How single replacements changed a designed binder's predicted grip on a bacterial DUF3343 domain protein

The target was a DUF3343 domain-containing protein from bacteria, and the binder was a small designed protein of 85 residues.

Target sequence: MMEELLAVFPTTHLTLTAERVFKDAGLHQRTIMKPRRISSDCGLAIRLDASQLKKARELVQTADCLPATFYQSASDGWRPILHLEVPVRGDC
Starting binder sequence: SKKRPIKKLIRIVEKIVKKAKNGEPVESLFEEIDFIFEDEEDEDEEFNELLIKLYRIIDLIYEKDKNALDKAENLLDTLYDLLEN

Predicted starting complex, target first:
């Protein structure tokens, strides 16, 4: 009954790193071509089950696959529901 | 027809194989792939799977994976077969 999510990253390398992290953690996931309506420099996205959002969020933060934006499926496309930014470092 | 996007993809993969054999960087090819993706005919699921394979291969070359060239040559063989059918 849960809807789908897309995890979107700014680069191909971050996307593929996140894919490996999700796969190693046993998430149900699939890499797809990013829908054109979603703004990103990368042409790839990762489809997830909405029930996996909490785990996926923790995984991308732990693996430093950041920044990341999660989108939720809707009848008229994809809507952003969560953005995770790169943590502030102490020696900037 | 699906053959035009496949011919464009073949040219990109041939460039990748040549650059990888010569130790040359391949990062500029991401922009060329974006150009192919802008073609209206590239929304085919089968073609998109080929594009995803290409993104994986370029990332493997960037990481200097030892098998990246073999994977690129295998993709090229697959693409040639698609043109024959």
């Amino acid at each position: 009954m849960m809807e789908e999510l897309l995890a979107v990253f700014p680069t191909t390398h971050l996307t593929l790193t996140a894919e490996r992290v999700f796969k190693d953690a046993g998430l149900h996931q699939r890499t797809i071509m990013k829908p054109r309506r979603i703004s990103s420099d990368c042409g790839l996205a990762i489809r997830l089950d909405a029930s996996q959002l909490k785990k996926a969020r923790e995984l991308v933060q732990t693996a430093d696959c950041l920044p990341a934006t999660f989108y939720q499926s809707a009848s008229d496309g994809w809507r952003p529901i969560l953005h995770l930014e790169v943590p502030v470092r102490g020696d900037c | 027809s699906k053959k035009r996007p496949i011919k464009k993809l073949i040219r990109i993969v041939e460039k990748i194989v040549k650059k990888a054999k010569n130790g040359e960087p391949v990062e500029s090819l991401f922009e060329e792939i974006d150009f192919i993706f802008e073609d209206e005919e590239d929304e085919d699921e089968e073609f998109n799977e080929l594009l995803i394979k290409l993104y994986r291969i370029i990332d493997l070359i960037y990481e200097k994976d030892k098998n990246a060239l073999d994977k690129a040559e295998n993709l090229l063989d697959t693409l040639y077969d698609l043109l024959e059918n």

Nothing here was measured in a laboratory: a model predicted every structure, and its own scoring of the interface decided how each effect was called. Whether any of these designs truly binds is unknown.

The patch of the target facing the binder combined several kinds of surface. Its helices offered T12, H13, L16 and E19. Its strands offered R30, T31, I32, M33 and L44, and nearby loops added K34, P35, R36, D41 and G43. The site was therefore part greasy and part charged, with basic R30 and R36 at some points and acidic E19 at another.

The starting binder met this patch mostly through its third helix. There I52 lay against T31, I32 and M33, while N48 and L51 also touched M33. Y55 covered T12 and L44. Around them sat polar and charged partners: E49 with R30, R56 with E19, D59 with H13 and L16, and E63 with H13 and R20. The second helix contributed F30, resting on T12, and F37, whose backbone hydrogen-bonded to R36. Each mutant below was compared with the incumbent, meaning the best design up to that point.

Here I52F was examined. Binding to the target was predicted to be diminished by it, and the starting design remained the incumbent. I52, on the third helix, had covered T31, I32 and M33. With F52 the model could not settle on a reliable placement, so no replacement contacts can be read. A plausible reason is size: a broad aromatic ring may not fit where a compact aliphatic chain did.

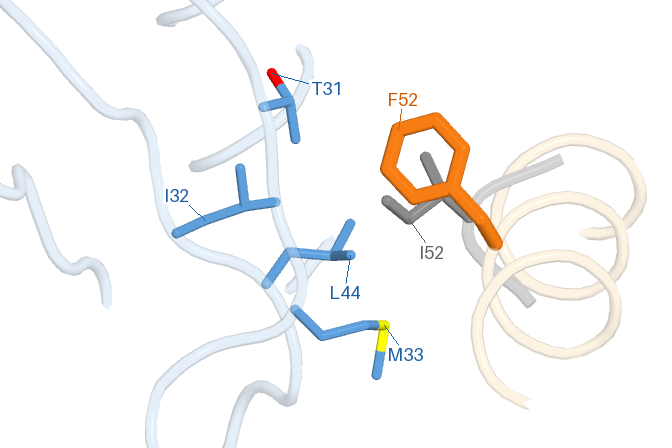
Close-up of I52F near T31, I32, M33 and L44 of the target, with the old side chain gray, the new one orange and the target's residues blue. In every panel, a dashed line is a polar contact in that particular model; the discussion ignores those that don't recur across predictions.

The next mutant was I52Y with D59T; predicted classification: affinity-reducing. The incumbent stayed. I52 had its strand contacts, and D59, further along the same helix, had hydrogen-bonded to H13 and touched L16. Neither new side chain had a trustworthy position. Y52 was again a large ring, now with a hydroxyl, and T59 had lost the acid's negative charge. Either change might have hurt, and the pair cannot be separated.

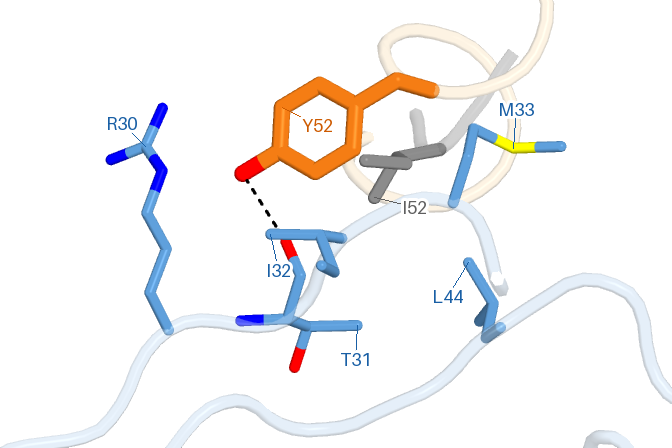
Close-up of I52Y, from the mutant that also carried D59T, with target residues R30, T31, I32, M33 and L44.

Introducing N48F was predicted to leave binding to the target about intact, so the incumbent was not replaced. N48 sat on the third helix against M33, and F48 touched the same methionine. The aromatic ring is larger and greasier than the amide, yet it reached no additional target residue, which may be why nothing was gained.

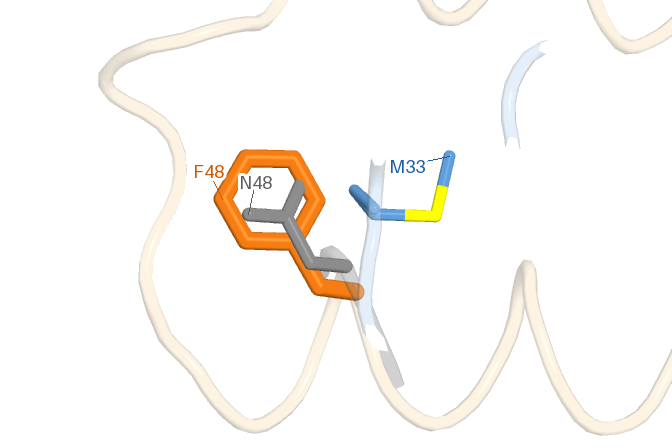
Close-up of N48F beside M33 of the target.

Computed for I52L with D59L: weaker binding to the target. The incumbent stood. The contacts of I52 with the strands and of D59 with H13 and L16 could no longer be relied on, because the model was unsure of the pose. Leucine is as greasy as isoleucine but branches at a different point, while D59L swapped a charged group for an oily one. The second change looks the more drastic chemically, but this mutant does not show which one mattered.

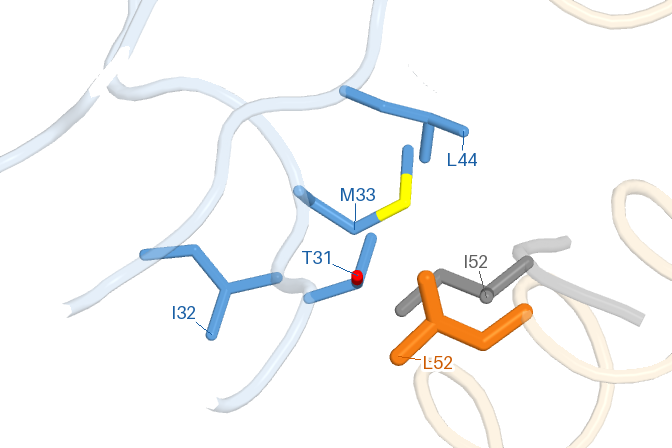
Close-up of I52L, from the mutant that also carried D59L, with target residues T31, I32, M33 and L44.

With R56L, the binder appeared in the prediction to bind the target much less tightly, and the incumbent was kept. R56, on the third helix, had formed a salt bridge with E19. L56 has no charge to offer that acid, and the model found no dependable arrangement for it. Losing the positive charge is the likeliest reason for so large a drop.

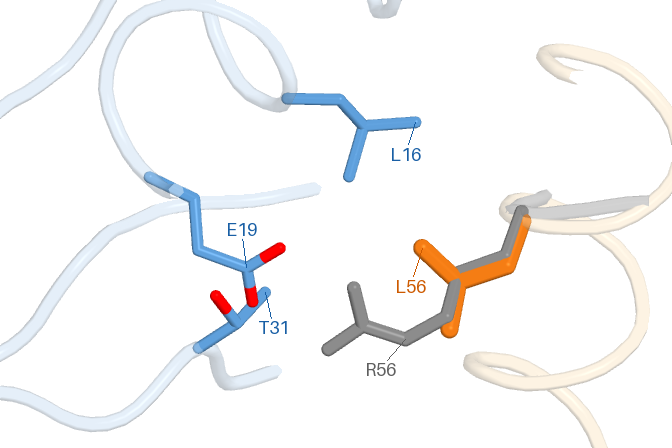
Close-up of R56L laid onto the earlier design's pose, with target residues L16, E19 and T31.

Here F30Y and E43D were examined together. Binding to the target was predicted to be enhanced by them, and this mutant became the incumbent. On the second helix, Y30 still rested on T12, as F30 had. In the loop before the third helix, E43 had made no steady contact, whereas D43 formed a salt bridge with R36. That new pairing of opposite charges may have helped, but the two replacements arrived together and neither can claim the gain.

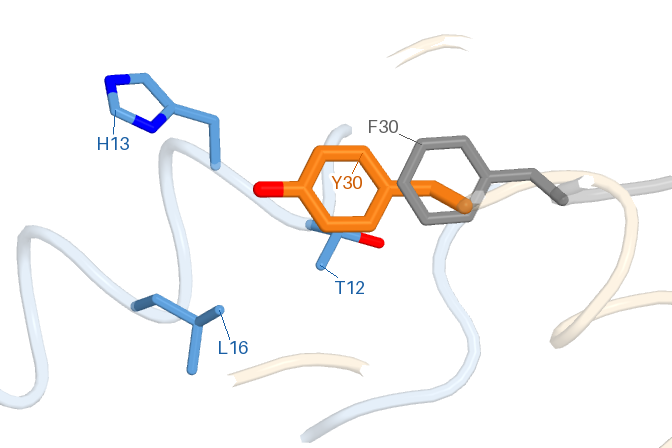
Close-up of F30Y, from the mutant that also carried E43D, with target residues T12, H13 and L16.

The next mutant was I52F, now built on the incumbent with Y30 and D43; predicted classification: affinity-reducing. The incumbent remained. As in the starting design, I52 had covered T31, I32 and M33, and F52 left the model without a pose to trust. The repeat suggests that the poor fit of the ring did not depend on the residues at 30 and 43.

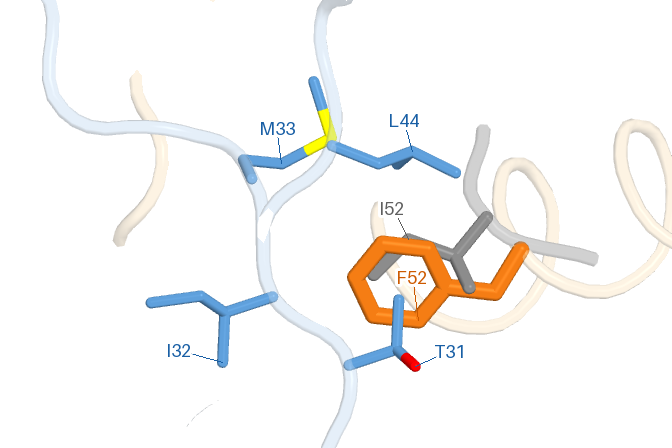
Close-up of I52F in the updated design, with target residues T31, I32, M33 and L44.

Introducing Y62H was predicted to lower binding to the target, so the incumbent was retained. Y62, near the end of the third helix, had made only marginal contact with H13, and H62 made none that held. Histidine's smaller ring may simply reach less far. F37 also lost its contacts with M33 and R36, including its backbone hydrogen bond to R36. The contacts do not explain why a change at 62 should disturb 37.

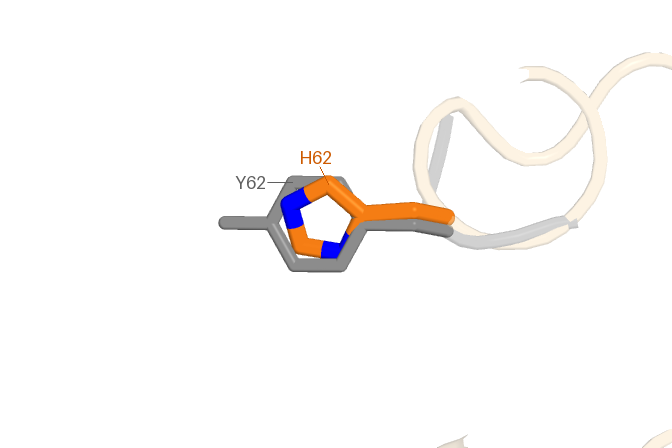
Close-up of Y62H, with the old binder laid onto the new pose and no target residue near enough to be drawn.

Computed for Y30E: tighter binding to the target. E30 was carried forward in a new incumbent. On the second helix, Y30 had lain against T12; E30 hydrogen-bonded to it instead. A polar, charged side chain may suit threonine's hydroxyl better than an aromatic ring does. Elsewhere the exchange was mixed: the backbone of E38 gained a hydrogen bond to R36, while F37 lost its packing on M33 and R36.

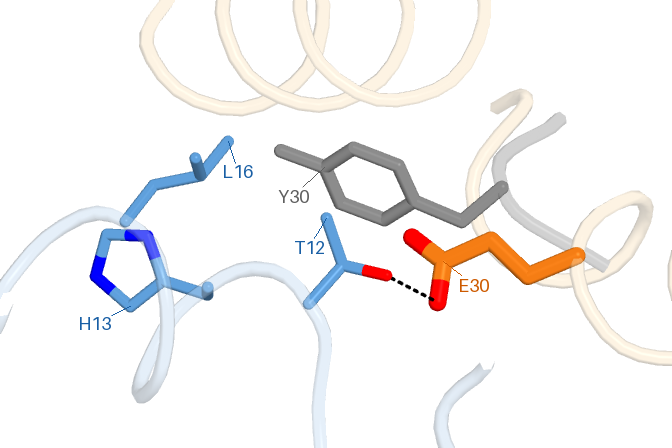
Close-up of Y30E with target residues T12, H13 and L16.

With I52F and Y55S together, the binder appeared in the prediction to bind the target much less tightly. The incumbent held its place. I52 had covered I32 and M33, and one turn along the helix Y55 had touched T12, M33 and L44. No confident arrangement remained for either new residue. Serine is far smaller than tyrosine and has no ring to cover that surface. I52F alone had already been predicted to weaken earlier incumbents, so Y55S may have added to the loss, but it was not tested by itself.

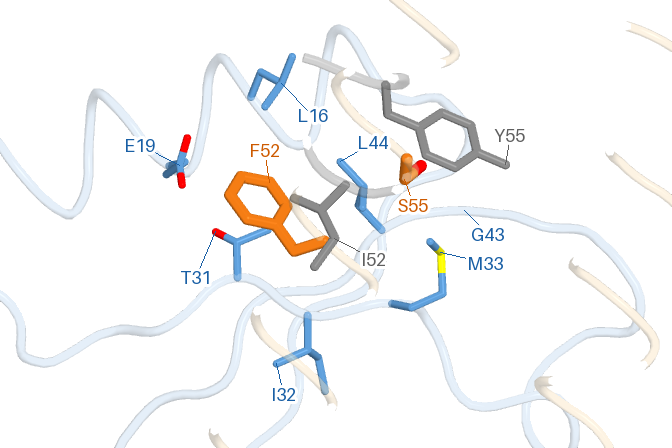
Close-up of I52F and Y55S with target residues L16, E19, T31, I32, M33, G43 and L44.

Here D34N and L75F were examined together. Binding to the target was predicted to be enhanced by them, and both were carried into the new incumbent. D34, on the second helix, had come only marginally near D41 and G43. The side chain of N34 hydrogen-bonded to the backbone of C42 and packed against that residue. Removing a negative charge close to the target's D41 may have eased the approach. F75, on the fourth helix, made no steady target contact, and neither had L75. The contacts favor D34N as the source of the gain, but they do not prove it.

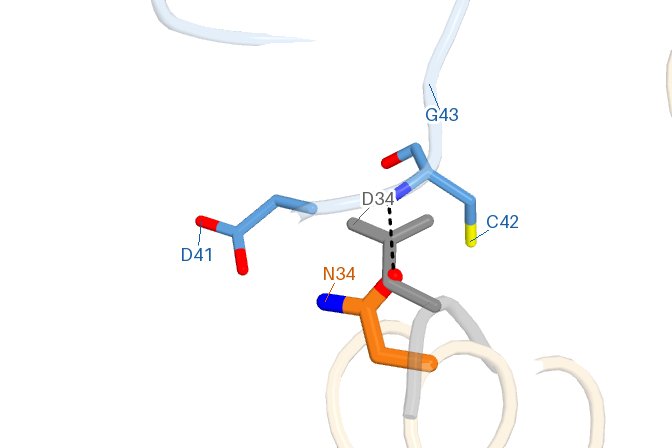
Close-up of D34N, from the mutant that also carried L75F, with target residues D41, C42 and G43.

The next mutant was I52Q; predicted classification: strongly affinity-reducing. The incumbent was unchanged. I52 had been touching I32, M33 and L44, all greasy residues. Q52 could not be placed with any certainty. The likely reason is polarity: an amide set among oily side chains gives up favorable hydrophobic contact.

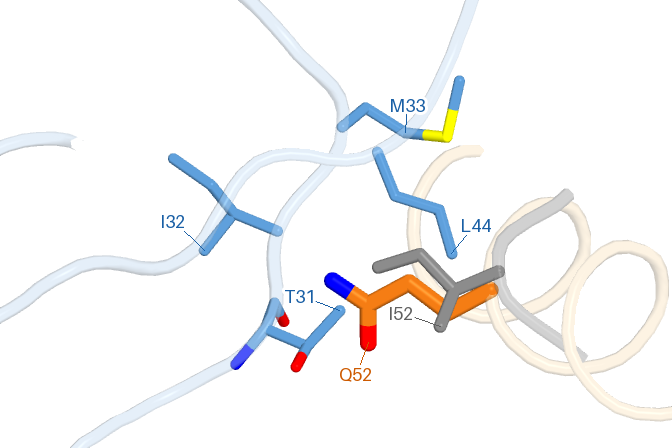
Close-up of I52Q laid onto the earlier design's pose, with target residues T31, I32, M33 and L44.

Introducing N48F into the current incumbent was predicted to lower binding to the target, and N48 was kept. As in its earlier test, F48 touched M33 just as N48 had. This time D42, in the binder's loop, lost its contact with R36. That loss may have contributed, though the contact at position 48 itself offers no explanation.

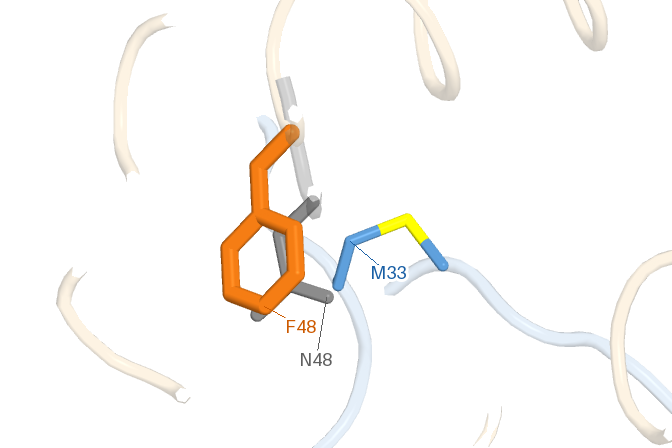
Close-up of N48F in the updated design, beside M33 of the target.

Computed for E63D: essentially unaltered binding to the target. The incumbent stayed as it was. E63, near the end of the third helix, had rested on H13, while the shorter D63 only grazed it. The negative charge was preserved, and the small loss of reach apparently cost little.

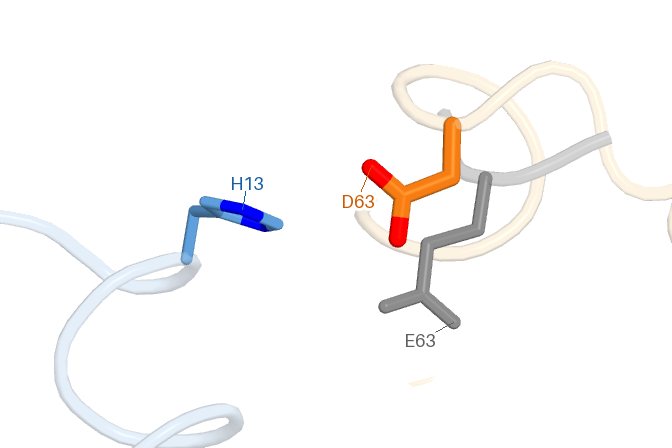
Close-up of E63D beside H13 of the target.

With I52V, the binder appeared in the prediction to bind the target about as tightly, so I52 was retained. V52 kept all three contacts, with I32, M33 and L44. Valine is slightly smaller than isoleucine but equally greasy, and it branches at the same point next to the backbone, which probably explains the tolerance. Away from the site, E30 lost its hydrogen bond to T12 and Y62 its contact with H13, without a clear change in the overall prediction.

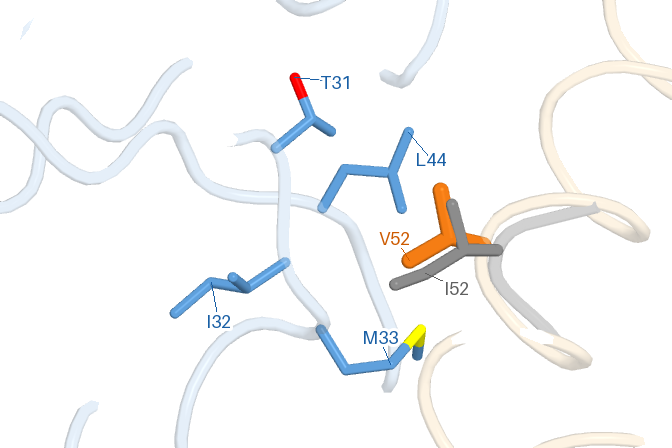
Close-up of I52V with target residues T31, I32, M33 and L44.

Here F37Y was examined. Binding to the target was predicted to be enhanced by it, and Y37 entered the new incumbent. F37, at the end of the second helix, had only brushed R36 and C42. Y37 packed on M33 and R36, its side chain hydrogen-bonded to the backbone of K34, and its own backbone hydrogen-bonded to R36. The added hydroxyl probably helped, since phenylalanine's side chain cannot form such a bond. Nearby, D43 gained a salt bridge with R36 and E45 one with R30, while D42 lost its contact with R36.

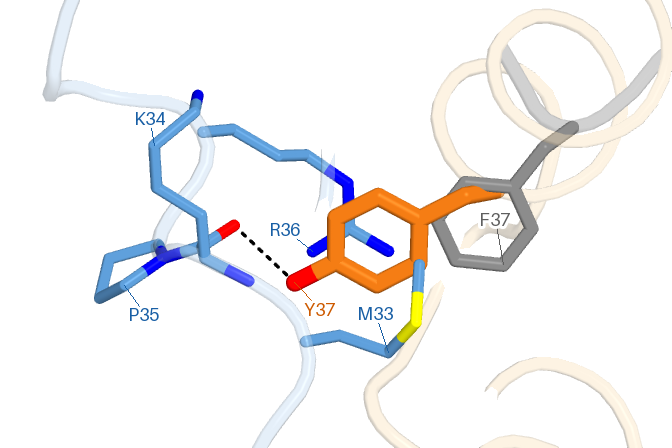
Close-up of F37Y, with the old binder laid onto the new pose and target residues M33, K34, P35 and R36.

The next mutant was Y55Q; predicted classification: strongly affinity-reducing. The incumbent remained. Y55 had covered T12, M33 and L44 from the middle of the third helix. Q55 had no position the model could support. Glutamine can still hydrogen-bond, but it lacks the aromatic ring, so the ring's broad surface was probably what this spot needed.

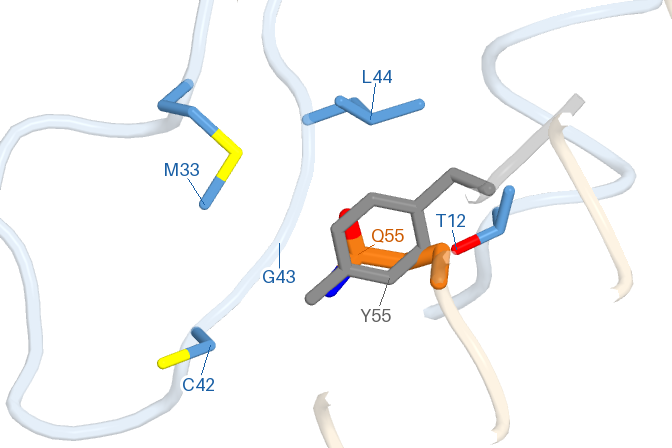
Close-up of Y55Q with target residues T12, M33, C42, G43 and L44.

Introducing R56E was predicted to lower binding to the target, and R56 was kept. R56 had packed on L16 and paired with E19. E56 still touched L16 but placed a negative charge near the negative E19, where repulsion is the expected result. N34 and Y37 gained contacts with C42, yet the salt bridges from D43 to R36 and from E45 to R30 disappeared.

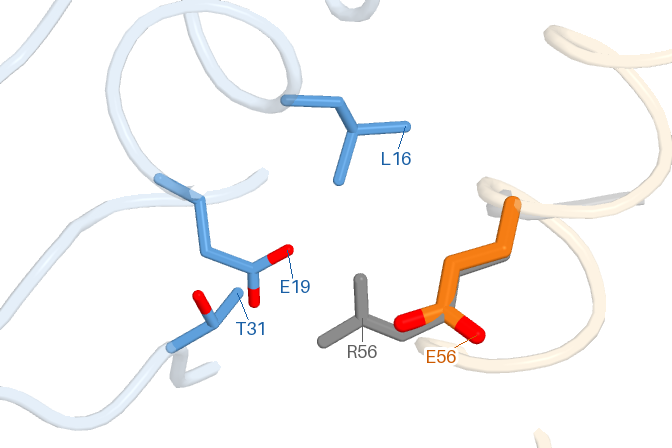
Close-up of R56E with target residues L16, E19 and T31.

Computed for R56T: weaker binding to the target. The incumbent was again kept. T56 only grazed L16 and had no charge with which to answer E19. Threonine is both shorter than arginine and neutral, and either property could account for the loss. A new hydrogen bond between E63 and H13 did not make up for it.

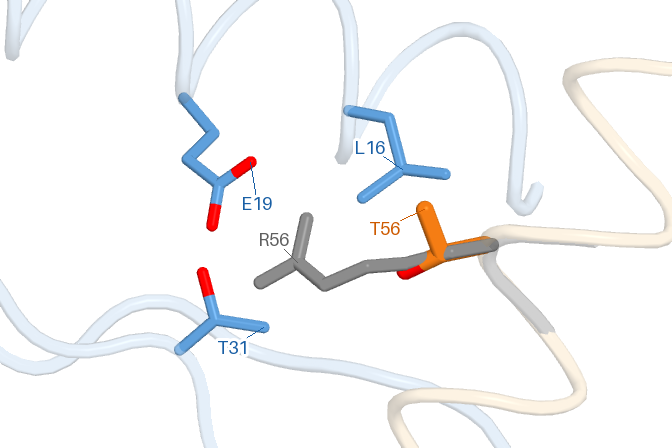
Close-up of R56T with target residues L16, E19 and T31.

The best design overall was therefore the F37Y mutant, which carried F30E (reached by way of Y30), D34N, F37Y, E43D and L75F relative to the start. Its predicted binding was far better than the starting design's, and its interface was modelled with confidence.

Best binder sequence: SKKRPIKKLIRIVEKIVKKAKNGEPVESLEEEINFIYEDEEDDDEEFNELLIKLYRIIDLIYEKDKNALDKAENFLDTLYDLLEN

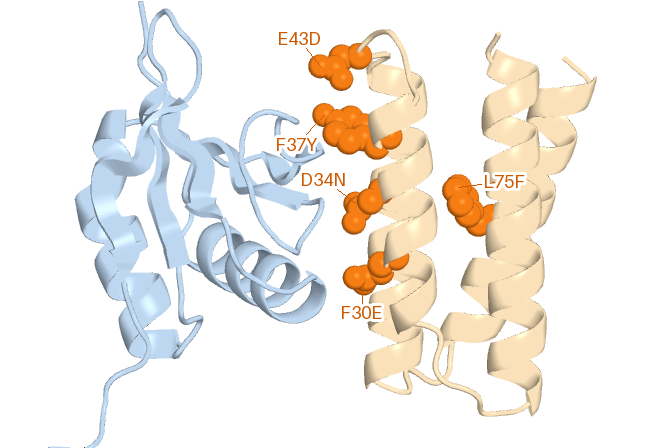
The whole complex, with the target pale blue, the binder pale orange and the side chains that differ from the start shown as orange spheres.

What this target wants from a binder, as far as the predictions go, is a greasy center on the third helix, framed by well-matched charges. Position 52 faces T31, I32 and M33, and the predictions favor a compact aliphatic chain branched next to the backbone: isoleucine or valine. Phenylalanine and glutamine were unfavorable there. Tyrosine and leucine also did poorly, but only alongside changes at D59, so their own effects remain open. Position 55 favors tyrosine, whose ring covers T12, M33 and L44; glutamine was strongly unfavorable, and serine was tried only together with I52F.

Position 56 calls for a positive charge facing E19. Leucine, threonine and glutamate were all predicted to weaken binding, so both neutral and acidic replacements are best avoided. On the basic side of the site, acids are the natural match: in the best design D43 pairs with R36, and E45 and E49 pair with R30. Of these, only D43 came from a replacement, and it arrived together with F30Y.

On the second helix, the predictions favor glutamate at 30, near T12, and tyrosine at 37, which combines packing on M33 and R36 with hydrogen bonding. Asparagine at 34 looks suited to the loop around C42, though it came with L75F. At 48, a larger aromatic brought no benefit in one setting and a loss in another, so asparagine is the safer choice beside M33. Tyrosine is preferred over histidine at 62, while 63 accepts either acid. D59 touches H13 and L16 but was never changed alone, so its importance is still a question.